Scientist: The target is mannose-6-phosphate isomerase from Bacteroidota, possibly just one domain of it: MSIHNKVIHKHLHEVNEFLAGDHTRLREVLHPANDNVELPYSLAHARLEPGAASLPHRLQKSDELYYFLEGRGALHVEEAVYPVQAGDAVLVPAGALQHLENTGQDQLTFLCIVSPPWSEAEEKVEQHRR

The starting nanobody, numbered sequentially like the target, is: QVQLVESGGGLVQAGGSLRLSCGASGTDISNYGMGWYRQASGKQRELVASIPSGGGIFYADSVKGRFTISRDNAKNTVYLQMNSLKPEDTAVYYCKAYKVEGYTVDLYWGQGTQVTVSS

A model of the two together, with the target as the first chain:
């Protein structure tokens, strides 16, 4: 992989959106695999329609930082429930079971910063033998 | 004061079925998200199924296809239909209710009902 030290400038509407495995709609705004750059994190823009929820999952090695842009929801981390709305940030540590629920009547829009960068291999949708 | 009371647990042979009920009092659960958790002896409590107030039902992979969560708001009750039970489903099952309002959350747990699945 060639690594270039340059300014990377993205316009959100030009980043493709797709339906992720956890049923959120994602745009991978910055990711080392996509942008041919060394980054210690990845940045995604995500949205959930009213009444939708992401699938519960764990990231084995990465922290996930949520920053909320619009809407309101419930972020479930293990047994706890955190109310979230625009301007809120929640850091979910590696290994914690998490999922996000849109509890509002509008679209829930947020950023996900994942460090080390998100990969499908580290994500576990459900894992418990305890 | 909101109270959740689980019932319907018991001893059942592997492959059998049980229906758990969680009756709520002190509030109308139609505005609450509801969920079932379970805790096996010596283990951490884990999510089994969730039914938010606005829909969007979730199941843990270990129970998907075998368990069904439902709610009857007129009876102020949430259910967990458990089919094709396995010994690893043995646990205390807890009902959870939550409601998010602004910066606060109302969160309630029941006292649990034991499910034991014999091989």

Colleague: Every structure and every effect on binding here comes from computation, not from measurement.

Scientist: What happens with S53I in the binder's CDR2 and V105L in CDR3?

Colleague: The pair is predicted to stabilize the complex, so this mutant becomes the parent. V105 rests against target V81, and the longer leucine reaches P83 as well, plausibly covering more nonpolar surface. I53 grazes target E101, where serine had no lasting contact. Elsewhere, binder V100 gains target A74 and binder K64 gains H128, while binder P52 leaves E101.

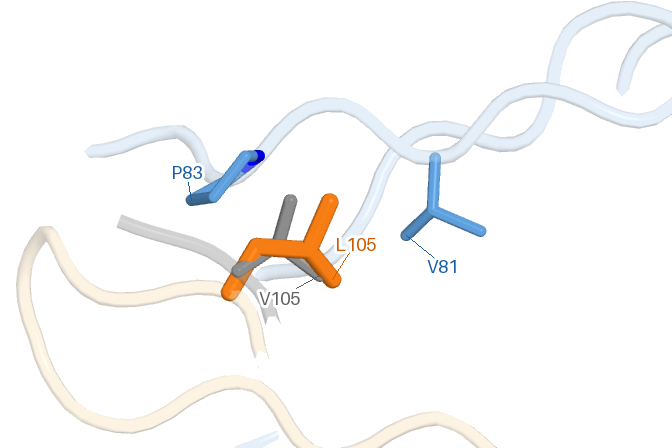
V105L beside target V81 and P83, with the old side chain gray, the new one orange and target residues blue. Each close-up shows one of several predicted models, with close polar atoms joined by dashes; the description keeps to bonds found in a majority of the models.

Scientist: What about G56S and I57K, both in CDR2?

Colleague: The modelled interface improves, and both are carried forward. Neither new residue holds a steady contact, and I57 only brushed target Q127, so the effect may be indirect. Binder P52 returns to target E101, and binder Y103 now lies against target D88 and hydrogen-bonds to it.

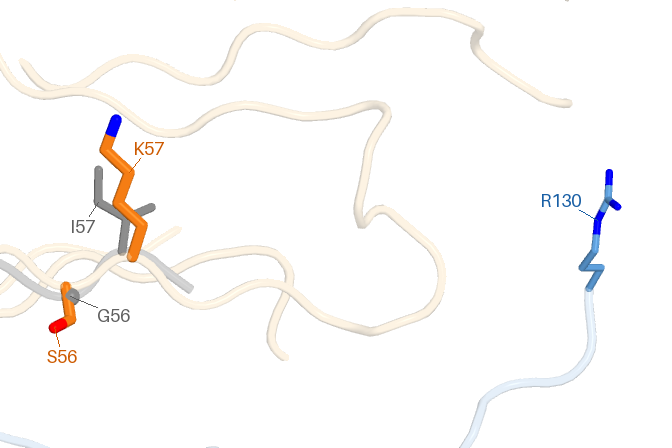
I57K and G56S, shown with target R130.

Scientist: And F58Y in CDR2 with K99R in CDR3?

Colleague: These are expected to reduce affinity, so the parent stays. F58 nestles against target A53, L55, P56 and H99, whereas tyrosine keeps only P56, and binder P52 loses target E101. The added hydroxyl may suit that largely nonpolar patch poorly. Binder position 99 makes no steady contact either way, though that doesn't rule out an effect of K99R.

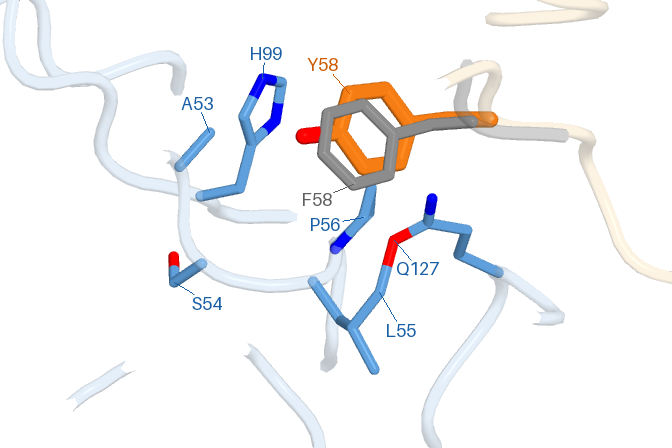
F58Y with target A53, S54, L55, P56, H99 and Q127.

Scientist: Suppose we combine G54E in CDR2 with Y103R in CDR3.

Colleague: The complex is predicted to be strongly destabilized, and the mutant is dropped. It has no reliable docked arrangement, so only the old contacts can guide us. G54 skims target G51, while Y103 lies against target Q85 and D88 and hydrogen-bonds to both. Arginine could in principle pair with D88, but it may not replace a flat ring tipped with a hydroxyl. The new glutamate could also contribute.

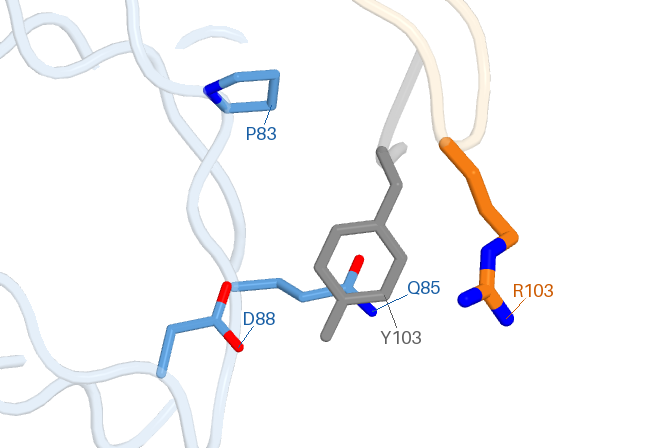
Y103R laid onto the parent's pose, with target P83, Q85 and D88.

Scientist: How does P52R in CDR2 fare alongside Y103Q?

Colleague: The modelled interface deteriorates sharply, and we keep the parent. R52 retains proline's contact with target E101 and adds a hydrogen bond to the target's S54 backbone, while binder I53 bonds to E101 through its own backbone. But Q103 merely rests against target Q85, without tyrosine's hydrogen bonds to Q85 and D88. Binder F58 also leaves target A53, L55 and H99, picking up E126. The losses apparently outweigh the gains.

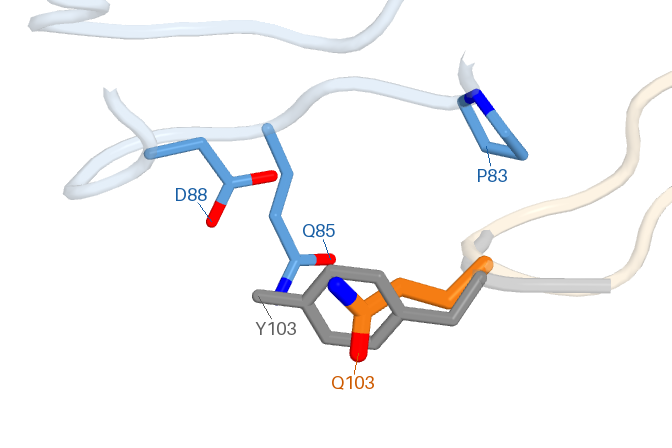
Y103Q with target P83, Q85 and D88.

Scientist: What if F58Y is paired with Y98G in CDR3?

Colleague: Affinity is expected to fall steeply, so neither is kept. No trustworthy pose emerges. In the parent, Y98 spans target H76, V81 and E101 and hydrogen-bonds to E101. Glycine removes that whole side chain and makes the backbone more flexible. That probably matters, although F58Y disturbs the binder's contact around target P56 too.

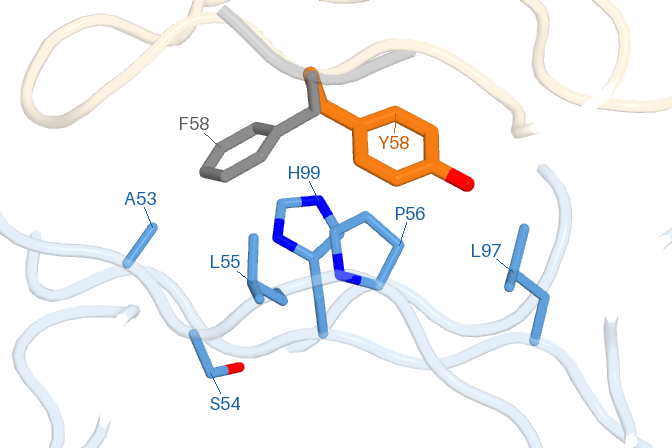
F58Y laid onto the parent's pose, with target A53, S54, L55, P56, L97 and H99.

Scientist: What do P52N and Y103K do together?

Colleague: They are predicted to destabilize the complex severely, leaving the parent in place and the mutant's placement uncertain. They replace the proline against target E101 and the tyrosine bonded to target Q85 and D88. As with arginine, a positive charge near D88 doesn't rescue the mutant. Every replacement of Y103 so far accompanies a large loss, which suggests the tyrosine matters, though each comes with another mutation.

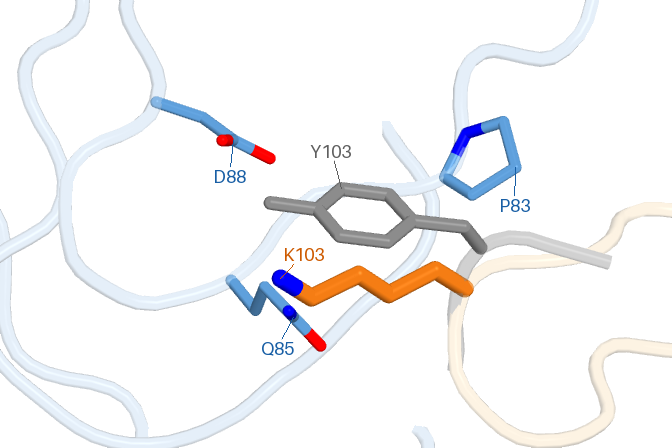
Y103K laid onto the parent's pose, with target P83, Q85 and D88.

Scientist: Take Y98F and L105P, both within CDR3.

Colleague: The modelled interface deteriorates badly, with no dependable pose, and both are discarded. Phenylalanine keeps the ring but lacks the hydroxyl for bonding to target E101. Proline removes leucine's reach across target V81 and P83 and constrains the loop's backbone. Either could be responsible, so this doesn't show that the hydroxyl alone is essential.

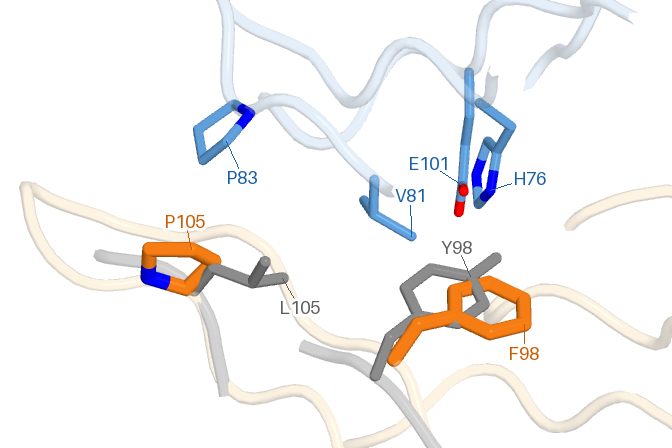
Y98F and L105P laid onto the parent's pose, with target H76, V81, P83 and E101.

Scientist: How about P52Y and F58W in CDR2?

Colleague: This pair is expected to enhance affinity and gives us a new parent. Where P52 touched just target E101, Y52 also lies against A53 and H99 and hydrogen-bonds to H99. W58 keeps only target P56, so the tyrosine seems to take over part of the patch F58 covered. That could explain why the same narrowing at position 58 is tolerated here, unlike with F58Y. Binder I53 also gains a backbone hydrogen bond to target E101, and binder L107 meets target V81, while binder Y37, L47 and V100 lose target E79, L97 and A74, respectively.

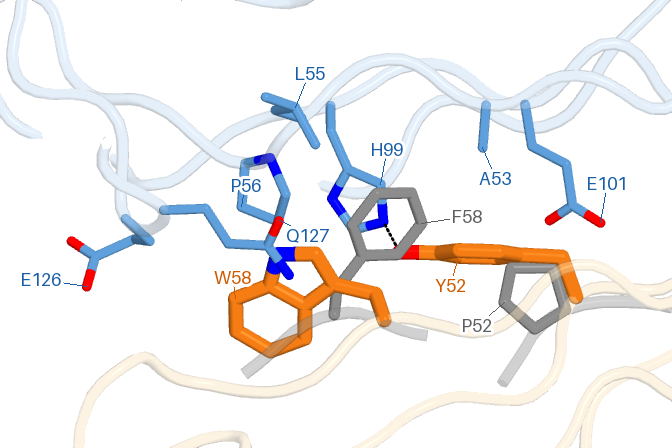
F58W and P52Y with target A53, L55, P56, H99, E101, E126 and Q127.

Scientist: What comes of Y59W in CDR2 with L107F in CDR3?

Colleague: A large drop in affinity is expected, so the parent stands. Y59 has no steady target contact, and L107 sits against target V81. Larger rings might crowd the interface or reshape the loops, but without a credible pose the contacts don't settle it.

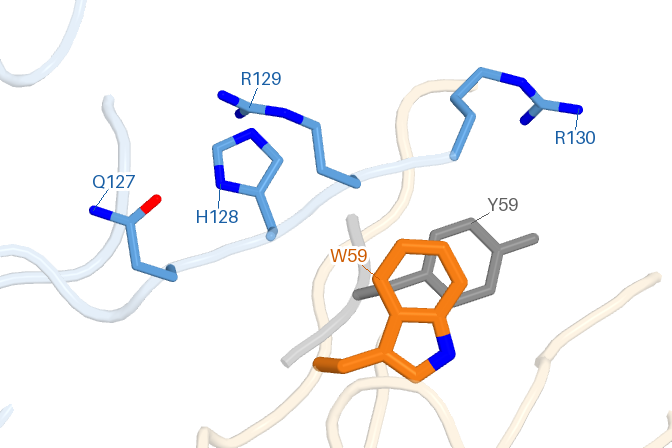
Y59W with target Q127, H128, R129 and R130.

Scientist: And S30R in CDR1 with G54K in CDR2?

Colleague: Predicted stability is essentially unchanged, and the parent is retained. G54 only brushes target G51 and E101, whereas lysine settles against the target's loop residues G51 and T103. Binder Y98 adds a hydrogen bond to target H76. Position 30 makes no lasting contact before or after, and the added contacts bring no clear net gain.

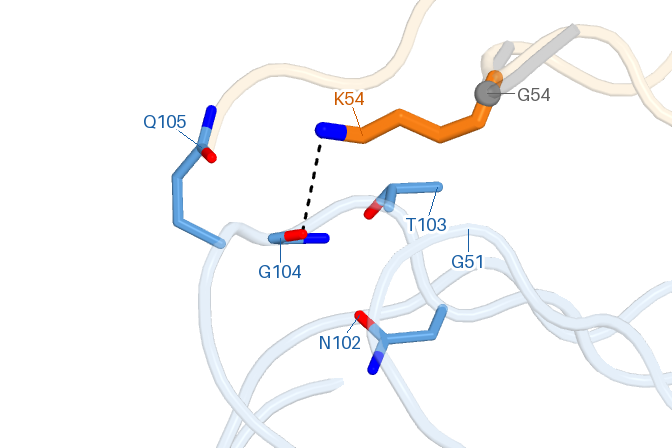
G54K with target G51, N102, T103, G104 and Q105.

Scientist: What about Y52S in CDR2 with G102Y in CDR3?

Colleague: These are predicted to destabilize the complex greatly and aren't adopted. The mutant can't be placed with confidence. Serine has a hydroxyl but is probably too short to cover target A53, H99 and E101 as Y52 does. Meanwhile, a bulky ring replaces G102, which just skims target P83 and Q85 and may help CDR3 turn.

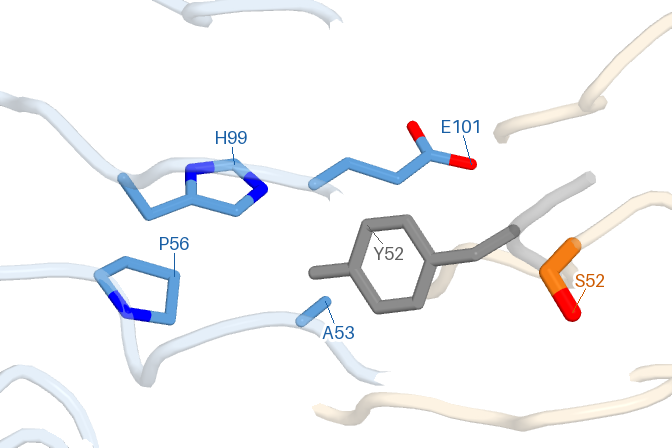
Y52S laid onto the parent's pose, with target A53, P56, H99 and E101.

Scientist: Now pair G54K with M34F in CDR1.

Colleague: The modelled interface improves, making this mutant the parent. K54 again lies against target G51 and T103, and binder Y98 again bonds to target H76. Neither methionine nor phenylalanine at position 34 contacts the target steadily. Since G54K with S30R is about neutral, F34 may help from within the nanobody, or R30 may have offset a benefit of K54. The contacts can't distinguish these.

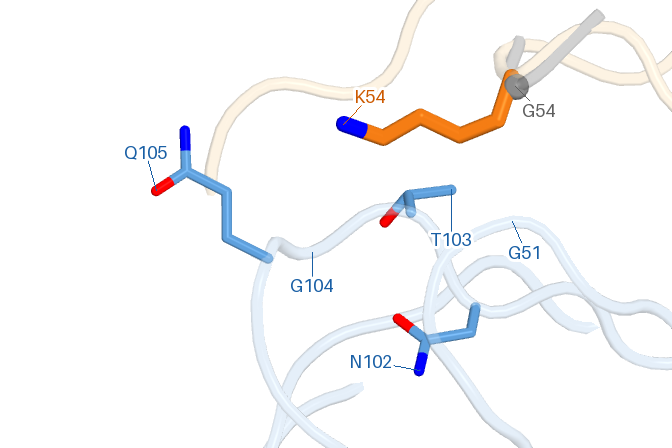
G54K with target G51, N102, T103, G104 and Q105.

Scientist: How do V100M and T104M in CDR3 turn out?

Colleague: They are expected to reduce affinity, and we stay with the parent. M100 keeps valine's contact with target P83 and adds A74, while M104 loses threonine's light touch on P83. Binder L105 also loses target P83, and binder Y103 and I53 no longer press against target D88 and E101, respectively. The longer side chains may gain reach at the expense of their neighbours' fit.

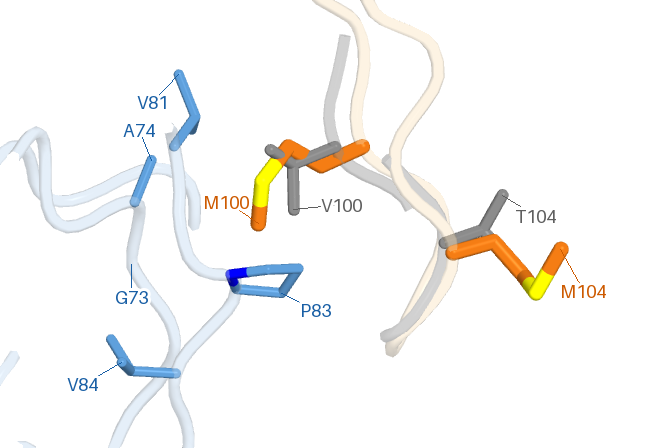
V100M and T104M with target G73, A74, V81, P83 and V84.

Scientist: What happens with S56A in CDR2 and Y98R in CDR3?

Colleague: Predicted affinity is greatly reduced, no reliable pose remains, and the mutations are not kept. In this parent, S56 hydrogen-bonds to the backbone of target G51, which alanine's side chain cannot do. Y98 covers target H76, V81 and E101 and bonds to H76 and E101. Arginine complements E101's charge but may not reproduce the ring's fit.

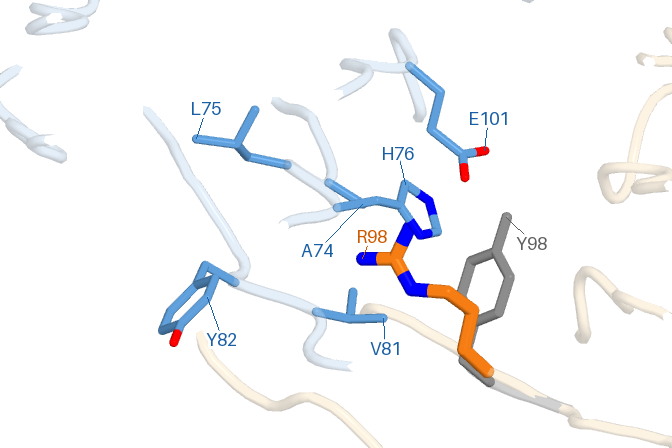
Y98R laid onto the parent's pose, with target A74, L75, H76, V81, Y82 and E101.

Scientist: Which design is best overall?

Colleague: The one carrying M34F, P52Y, S53I, G54K, G56S, I57K, F58W and V105L. It is predicted to form a far more stable complex than the starting nanobody, with a confidently modelled interface. Its sequence is: QVQLVESGGGLVQAGGSLRLSCGASGTDISNYGFGWYRQASGKQRELVASIYIKGSKWYADSVKGRFTISRDNAKNTVYLQMNSLKPEDTAVYYCKAYKVEGYTLDLYWGQGTQVTVSS

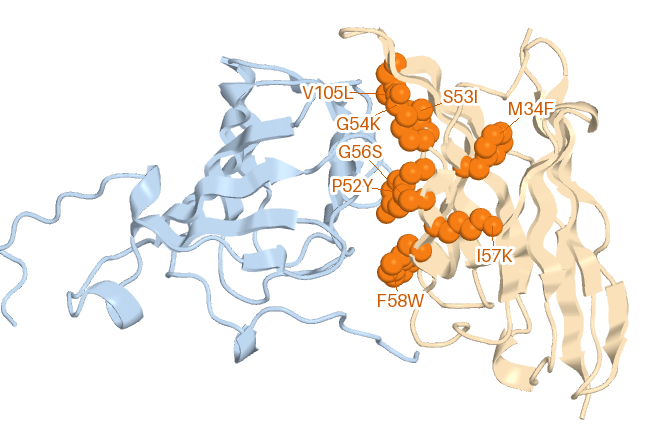
The final complex, with the target pale blue, the binder pale orange and side chains that differ from the start as orange spheres.

Scientist: So what does this target want from a binder?

Colleague: The predictions favor tyrosines that combine surface coverage with hydrogen bonding: binder Y52 at target H99, Y98 at H76 and E101, and Y103 at Q85 and D88. They favor moderately sized aliphatic residues at binder positions 100, 105 and 107, over the target's V81 and P83.

In CDR2, the preferred design sets W58 against target P56, I53 against E101 and T103, K54 against G51 and T103, and S56 within bonding distance of the G51 backbone. Target E79 is held by a salt bridge from binder R45, a backbone hydrogen bond from K96 and contact with W109.

The predictions disfavor trading those tyrosines for small or charged residues, even beside an acidic partner, and putting proline or extra bulk among the aliphatic contacts of CDR3. Since every mutation comes in a pair, these preferences are inferences from combinations.